# Antibody Fv variants against a bacterial thiamin biosynthesis sulfur carrier protein

Target, the thiamin biosynthesis sulfur carrier protein: MNITVNGEAKSIATMNVHDFLHSIDIDPRRVAVELNMDILPKAEYQATVLKDGDALEIVHFVGGG

Starting Fv: VH: EVQLVQSGAEVKKPGASVKVSCKASGYTYRRHQDHWVRQAPGQGLEWIGYILTYYNVLTYRRKFQGRVTMTADTSTSTVYMELSSLRSEDTAVYYCARAELSITHPTSMSYWGQGTLVTVSS VL: DVQVTQSPSSLSASVGDRVTITCRSSQSIYDENPNDFLSWYLHKPGKAPQLLIYEASNRASGVPDRFSGSGSGTDFTLTISSLQPEDFATYYCQQMWKQPLTFGQGTKVEIK

This is the structural model for those sequences.
């Protein structure tokens, strides 16, 4: 499937947001995620399966973890 | 540019609570992280915790866990820090400080409120 | 907890002097996202702290060129190349890598 991550196209296999962040070596505790311009709460990362055409914004913050 | 304006000075007795407000004005960007920092008389700066209002992420420094509550009102662009069970050691100037978030790397605490003096005396 | 320790605790200097302040972290604060999460602040009595340097070496917007930061891992330095009258203040480093976010004890720069 094709998604957009921080404005760049990516081709990925079917996976949830949690597994996607790990697949690109991002610690979920150190980022905040917006899915299709909506806030995605951390508790929803594992339950949220990415779909073709999804737009993901990954935003870093200080002192996560 | 954003400006952070805090509520006025407070005098409290031991055991009371205080709630300090921090209102953002000017350009406000939802990708921000608000910290609270205090300085007791003659002491250095001490971090209390942070809130990411639009992401429902917050954390408190362990020594304040159970006494501090951080909340926000997005309709007024205001964040709050409430400290309960006050002691004389809590006498300090309390600052809010904002870090703007980035998709590449985080920034630091670029914007600071003017500070709120909280005096705890019997 | 990651402790950060500044040296010296205070110093006396004249306008035009080169001033160097060090900050040592008890653990490396280099993240694999190749950033040293260390900030420097200037603080004057009765005013809010002012960010000078973020990520060890990046000057904040509006901060004069005489301020520079360097170092990596555990050892960091703030340098003021030519001290100005407005630079007499207390300086703090802060690690922002690991909770709790900790400040150094401060370095007071006083007029000689």

The site ran from strand residues A32, E34 and E57 to H60 of the target into its tail, F61 to G65, with N6, R30 and I39 in nearby loops. HC and LC mark the binder's heavy and light chains, and residues with neither label belong to the target. Numbering is sequential along each chain. All structures and binding outcomes were computed from models of the complex, and none was measured.

## The tail backbone and the acidic strands

Step 1 made HC Q33->L in CDR-H1, where the glutamine had rested against V62 and hydrogen-bonded to its backbone. The mutation was a large predicted loss for binding relative to the start. The variant could not be placed reliably on the target. Leucine has no polar group on its side chain, so the missing hydrogen bond was a plausible cause.

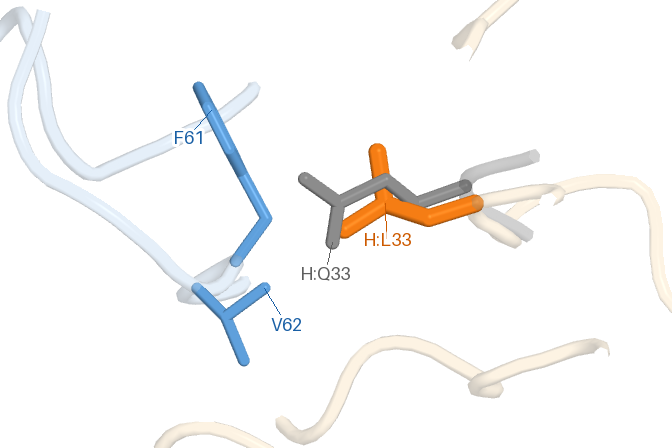
HC Q33->L beside F61 and V62, with the old side chain in gray, the new one in orange and target residues in blue. These views use one predicted model apiece and draw its polar contacts as dashes; only those that persist from model to model count as bonds in the text.

Step 2 combined HC Y50->Q in CDR-H2 with HC P106->A in CDR-H3. The tyrosine had touched F61 and G63 and bonded to the G63 backbone, while the proline had lain along H60, F61 and V62. Applied to the starting binder, the pair was predicted to be detrimental. No dependable model of the complex emerged. Both replacements probably offered less nonpolar surface, but their effects could not be separated.

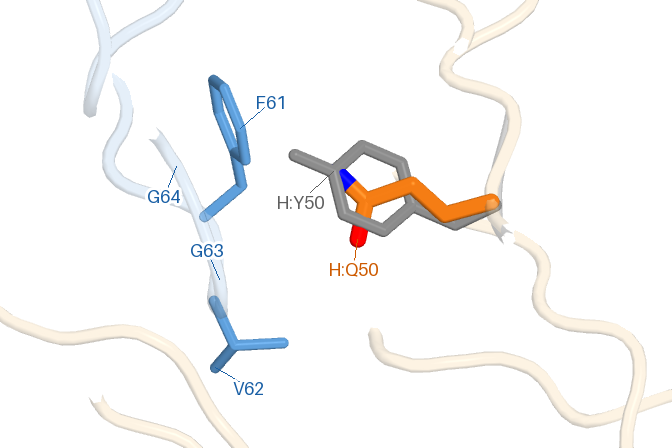
HC Y50->Q near F61 to G64, with the variant laid onto the earlier design's pose.

Step 3 tried HC R31->Y in CDR-H1, replacing an arginine that formed salt bridges with E34 and E57 and leaned on V59. Owing to this mutation, the modelled complex weakened greatly, and the start remained the best design so far. The new contacts were uncertain, but a neutral ring cannot balance carboxylate charges, which likely contributed.

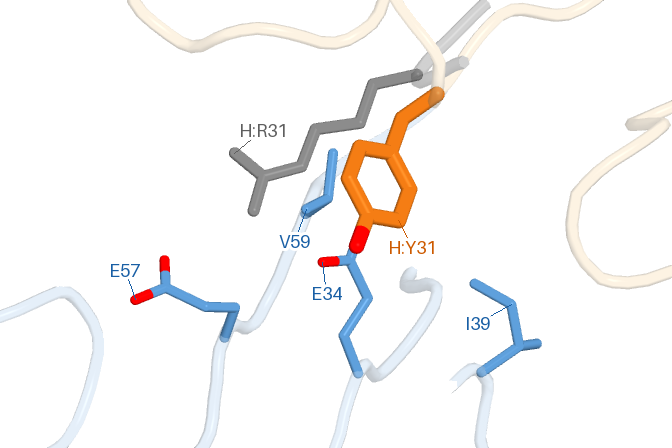
HC R31->Y among E34, I39, E57 and V59, with the variant overlaid on the earlier pose.

## CDR-H3 near N6 and CDR-L3 along the tail

Step 4 paired HC I103->T with LC W97->Y. The isoleucine had touched N6, and the tryptophan had made a backbone hydrogen bond to target R30. The computed verdict was improved binding, and both mutations were carried forward. HC T103 added a backbone hydrogen bond to N6 and packed against N6, I58 and V59, while LC Y97 kept the bond to R30 and HC A99 reached V62. A smaller, more polar residue may have fitted better beside the asparagine, although neither mutation was tested alone.

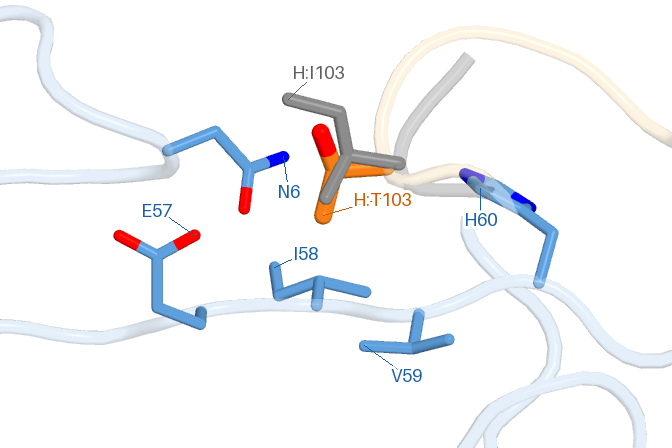
HC I103->T with N6 and E57 to H60.

Step 5 made LC Q99->E, where the glutamine had bonded to the G63 backbone and touched G64. The variant's predicted interaction gained strength over the best design so far, and the mutation was kept. LC E99 lay against G63 and G64, hydrogen-bonded to the G64 backbone and paired its own backbone with that of G65. HC Y50 picked up F61 and a bond to G64, although HC Q33 and HC A99 stopped packing against V62. Glycines leave their backbone NH groups accessible, which probably suited a strong acceptor such as carboxylate.

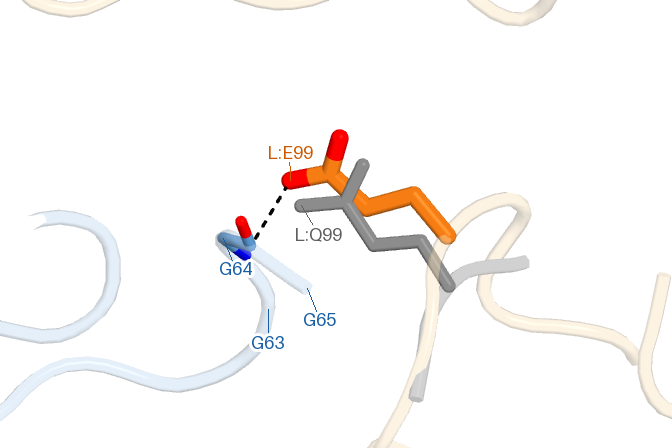
LC Q99->E alongside G63, G64 and G65.

## Around F61, V59 and the glutamates

Step 6 introduced HC Y50->K and HC L52->I in CDR-H2. Both old residues had contacted F61, and the tyrosine had also bonded to the G64 backbone. The predicted binding outlook was negative against the step 5 design, so neither was kept. HC I52 still met F61, but HC K50 only grazed the tail. The HC R31 salt bridge to E57 and the HC S102 backbone bond to H60 also disappeared. Since step 2 had removed the same tyrosine, the loss of its ring was a reasonable suspect, though unproven.

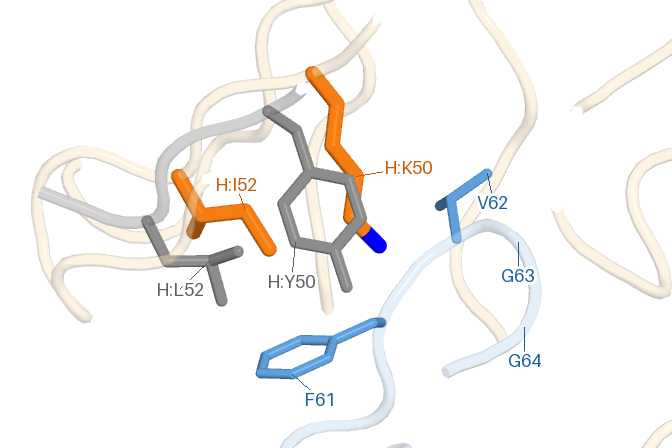
HC Y50->K and HC L52->I next to F61 to G64.

Step 7 combined HC R31->H with LC L101->T in CDR-L3. The arginine had engaged E34, E57 and V59, whereas the leucine had only brushed V62 and G63. Together they were a large loss for predicted binding and were dropped. Modelling gave no trustworthy placement. Histidine is shorter than arginine and mostly uncharged, so lost salt bridges were the likelier explanation, but the LC mutation may have contributed.

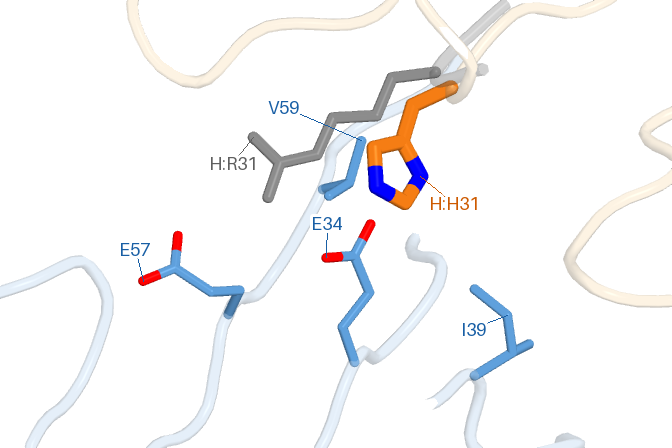
HC R31->H with E34, I39, E57 and V59, the variant superposed on the earlier pose.

Step 8 put HC R31->Y together with HC Q33->I. The arginine had paired with E34 and E57, and the glutamine had by then been touching F61 while bonding to the V62 backbone. In the step 5 binder, the combination was predicted to be highly detrimental. Its binding geometry was unresolved. As in steps 1 and 3, the likely cause was that the new side chains could not reproduce the charged and polar contacts.

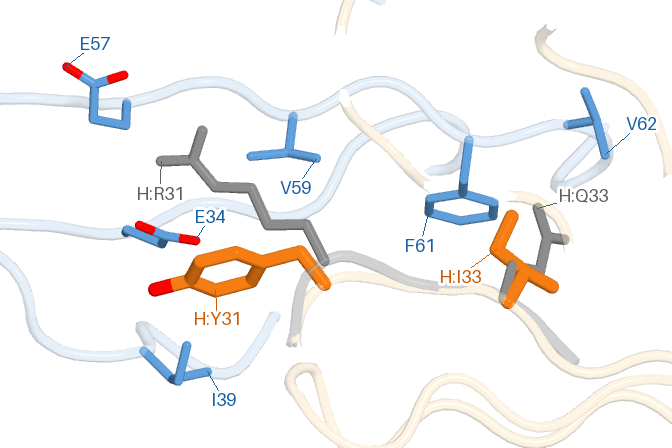
HC R31->Y and HC Q33->I near E34, E57, F61 and V62, with the variant laid onto the earlier pose.

Step 9 tested HC L101->F in CDR-H3, where the leucine had sat against V59 and F61. With this mutation the complex was expected to weaken sharply, and leucine stayed. The phenylalanine kept V59 but lost F61, and HC T103 came away from I58. Both side chains are hydrophobic, so the problem was probably shape, with the larger, flat ring fitting less well than branched leucine.

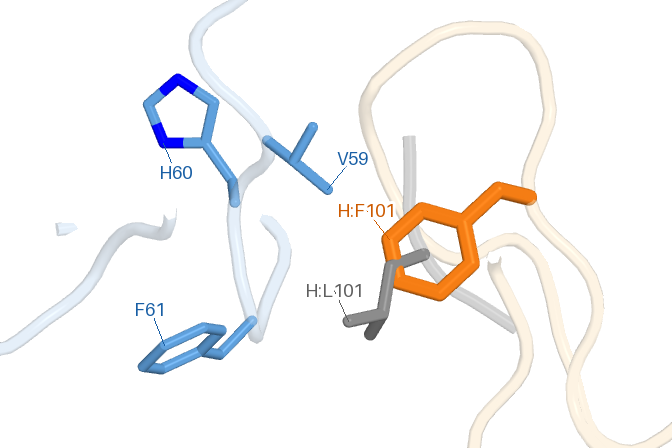
HC L101->F beside V59, H60 and F61.

Step 10 made HC R31->S, shortening the side chain that had reached E34, E57 and V59. The predicted verdict was worsened binding, and the step 5 design was retained. Serine made no lasting contact with the target, while HC Y55 gained V59 and HC Q33 regained V62. The penalty was milder than in the tyrosine and histidine variants. All gave up the arginine's charge, but serine perhaps avoided the added cost of accommodating a ring.

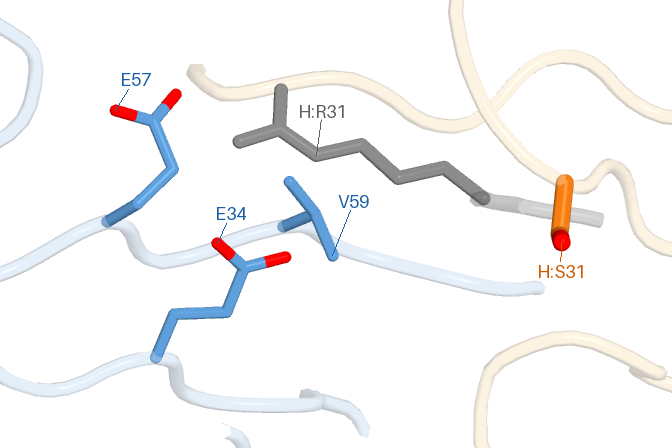
HC R31->S with E34, E57 and V59.

## CDR-H3 and CDR-L1

Step 11 joined HC P106->V to LC E32->K. The proline had rested on H60, and the CDR-L1 glutamate had had no stable partner on the target. The computed interaction was stronger than that of the best design so far, and both mutations were carried forward. HC V106 only skimmed V62, but LC K32 packed against D25 and formed a salt bridge with it. LC N33 bonded to the I24 backbone, and LC D31 paired with target R30 while coming close to the like-charged D27. HC Y50 lost its contacts with F61 and G64. Reversing a charge beside an acidic loop seemed the likelier source of the gain, but no variant isolated it.

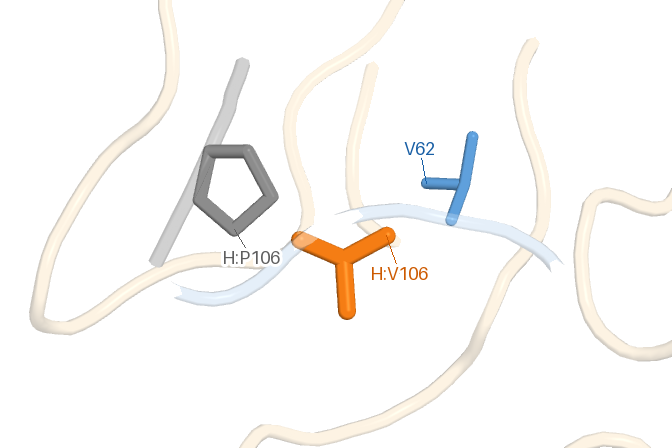
HC P106->V near V62, with the old binder laid onto the new pose.

Step 12 combined HC T103->F with LC F37->L. The threonine had by then been touching N6 and making a backbone hydrogen bond to H60, and the CDR-L1 phenylalanine had packed against target R30 and V62. The modelled outlook was strongly negative against the step 11 design, and the pair was dropped. HC F103 touched N6 and V59 without the H60 bond, LC L37 hardly reached R30, and LC N33 let go of I24 and D25. Added bulk in CDR-H3, reduced packing in CDR-L1 or both could have been responsible.

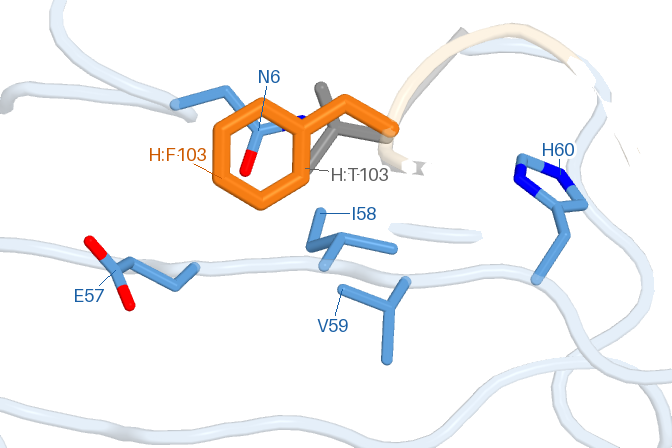
HC T103->F beside N6 and E57 to H60.

## Contacts at V62, H60 and N6

Step 13 made LC M96->I in CDR-L3. The methionine had contacted V62 and shared a backbone-to-backbone hydrogen bond with G63. The mutation was roughly neutral for predicted binding and was not adopted. Isoleucine kept V62 but lost the G63 bond, and LC D31 parted from target R30 and D27. HC Q33 and HC H35 closed on V62 as LC F37 left it, so gains and losses may have cancelled.

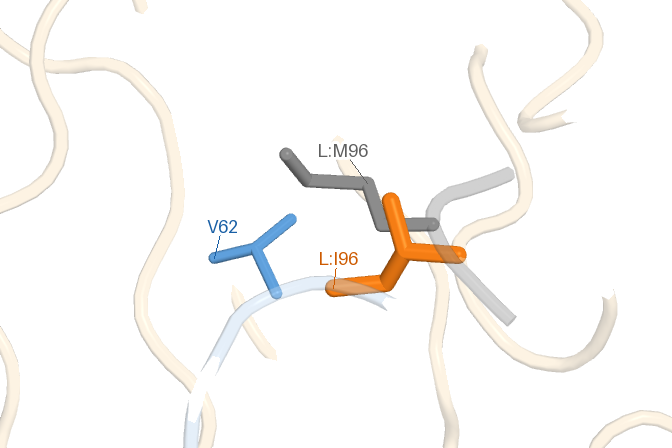
LC M96->I next to V62.

Step 14 tried HC Q33->Y at the glutamine that touched F61 and bonded to the V62 backbone. Applied to the step 11 binder, it was predicted to be severely detrimental. No reliable bound arrangement was found. Tyrosine can hydrogen-bond, but its hydroxyl sits much farther out than the glutamine amide. Together with the leucine and isoleucine variants, this suggested that the position needed a polar group at a particular reach.

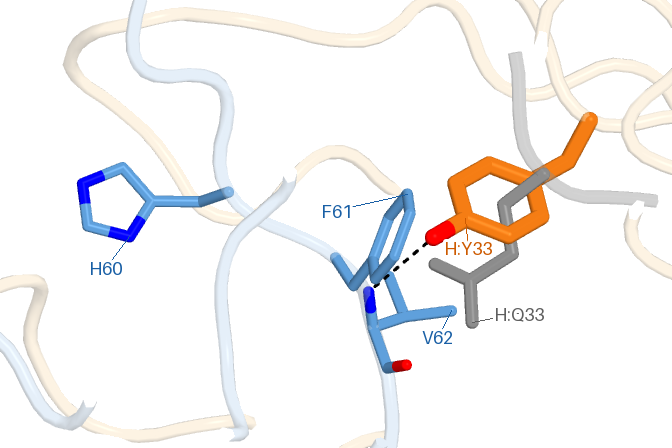
HC Q33->Y with H60, F61 and V62.

Step 15 made HC T103->D, where the threonine had met N6 and formed a backbone bond to H60. The mutation weakened the modelled complex greatly and was not kept. Aspartate still touched N6, but the H60 bond was gone, as was LC packing against I26, V62 and G63 by LC N33, LC F37 and LC E99 respectively. A carboxylate may have been poorly suited to a spot near acidic E57 and nonpolar V59, although the contacts showed no direct repulsion.

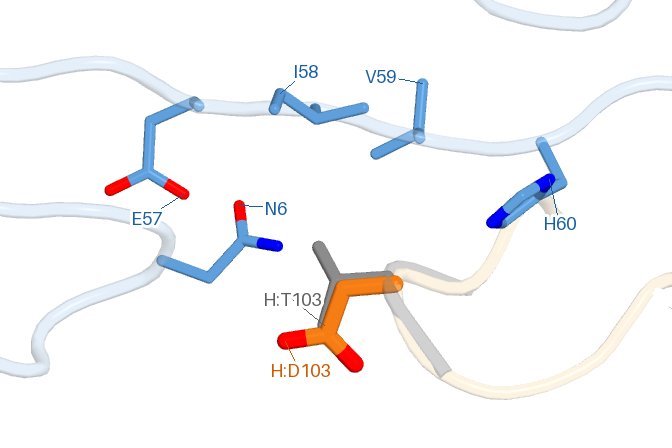
HC T103->D near N6 and E57 to H60.

## The whole interface

The step 11 design was the best overall, with predicted binding far better than the start. It carried HC I103->T, HC P106->V, LC E32->K, LC W97->Y and LC Q99->E.

Final Fv: VH: EVQLVQSGAEVKKPGASVKVSCKASGYTYRRHQDHWVRQAPGQGLEWIGYILTYYNVLTYRRKFQGRVTMTADTSTSTVYMELSSLRSEDTAVYYCARAELSTTHVTSMSYWGQGTLVTVSS VL: DVQVTQSPSSLSASVGDRVTITCRSSQSIYDKNPNDFLSWYLHKPGKAPQLLIYEASNRASGVPDRFSGSGSGTDFTLTISSLQPEDFATYYCQQMYKEPLTFGQGTKVEIK

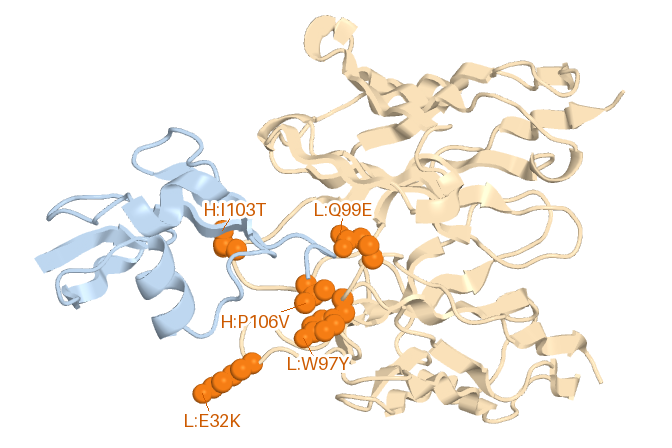
The final complex, with the target in pale blue, the binder in pale orange and side chains that differ from the start as orange spheres.

The predictions favored positive charge opposite the target's acidic patches: arginine at HC 31 for E34 and E57, supported by HC R30, and probably lysine at LC 32 for D25. Along the tail they favored side chains able to hydrogen-bond to exposed backbone, namely glutamine at HC 33 and glutamate at LC 99. The nonpolar surface of V59 and F61 suited leucine at HC 101, while V62 accepted either methionine or isoleucine at LC 96. At HC 103, small, neutral threonine fared best, joining HC S102 in backbone bonding to H60.

They disfavored removing the charge at HC 31, placing aliphatic or aromatic residues at HC 33, enlarging HC 101 to phenylalanine and putting aspartate at HC 103. Replacing HC Y50, adding bulk at HC 103 and shrinking LC F37 also looked best avoided, although each was seen only alongside another mutation.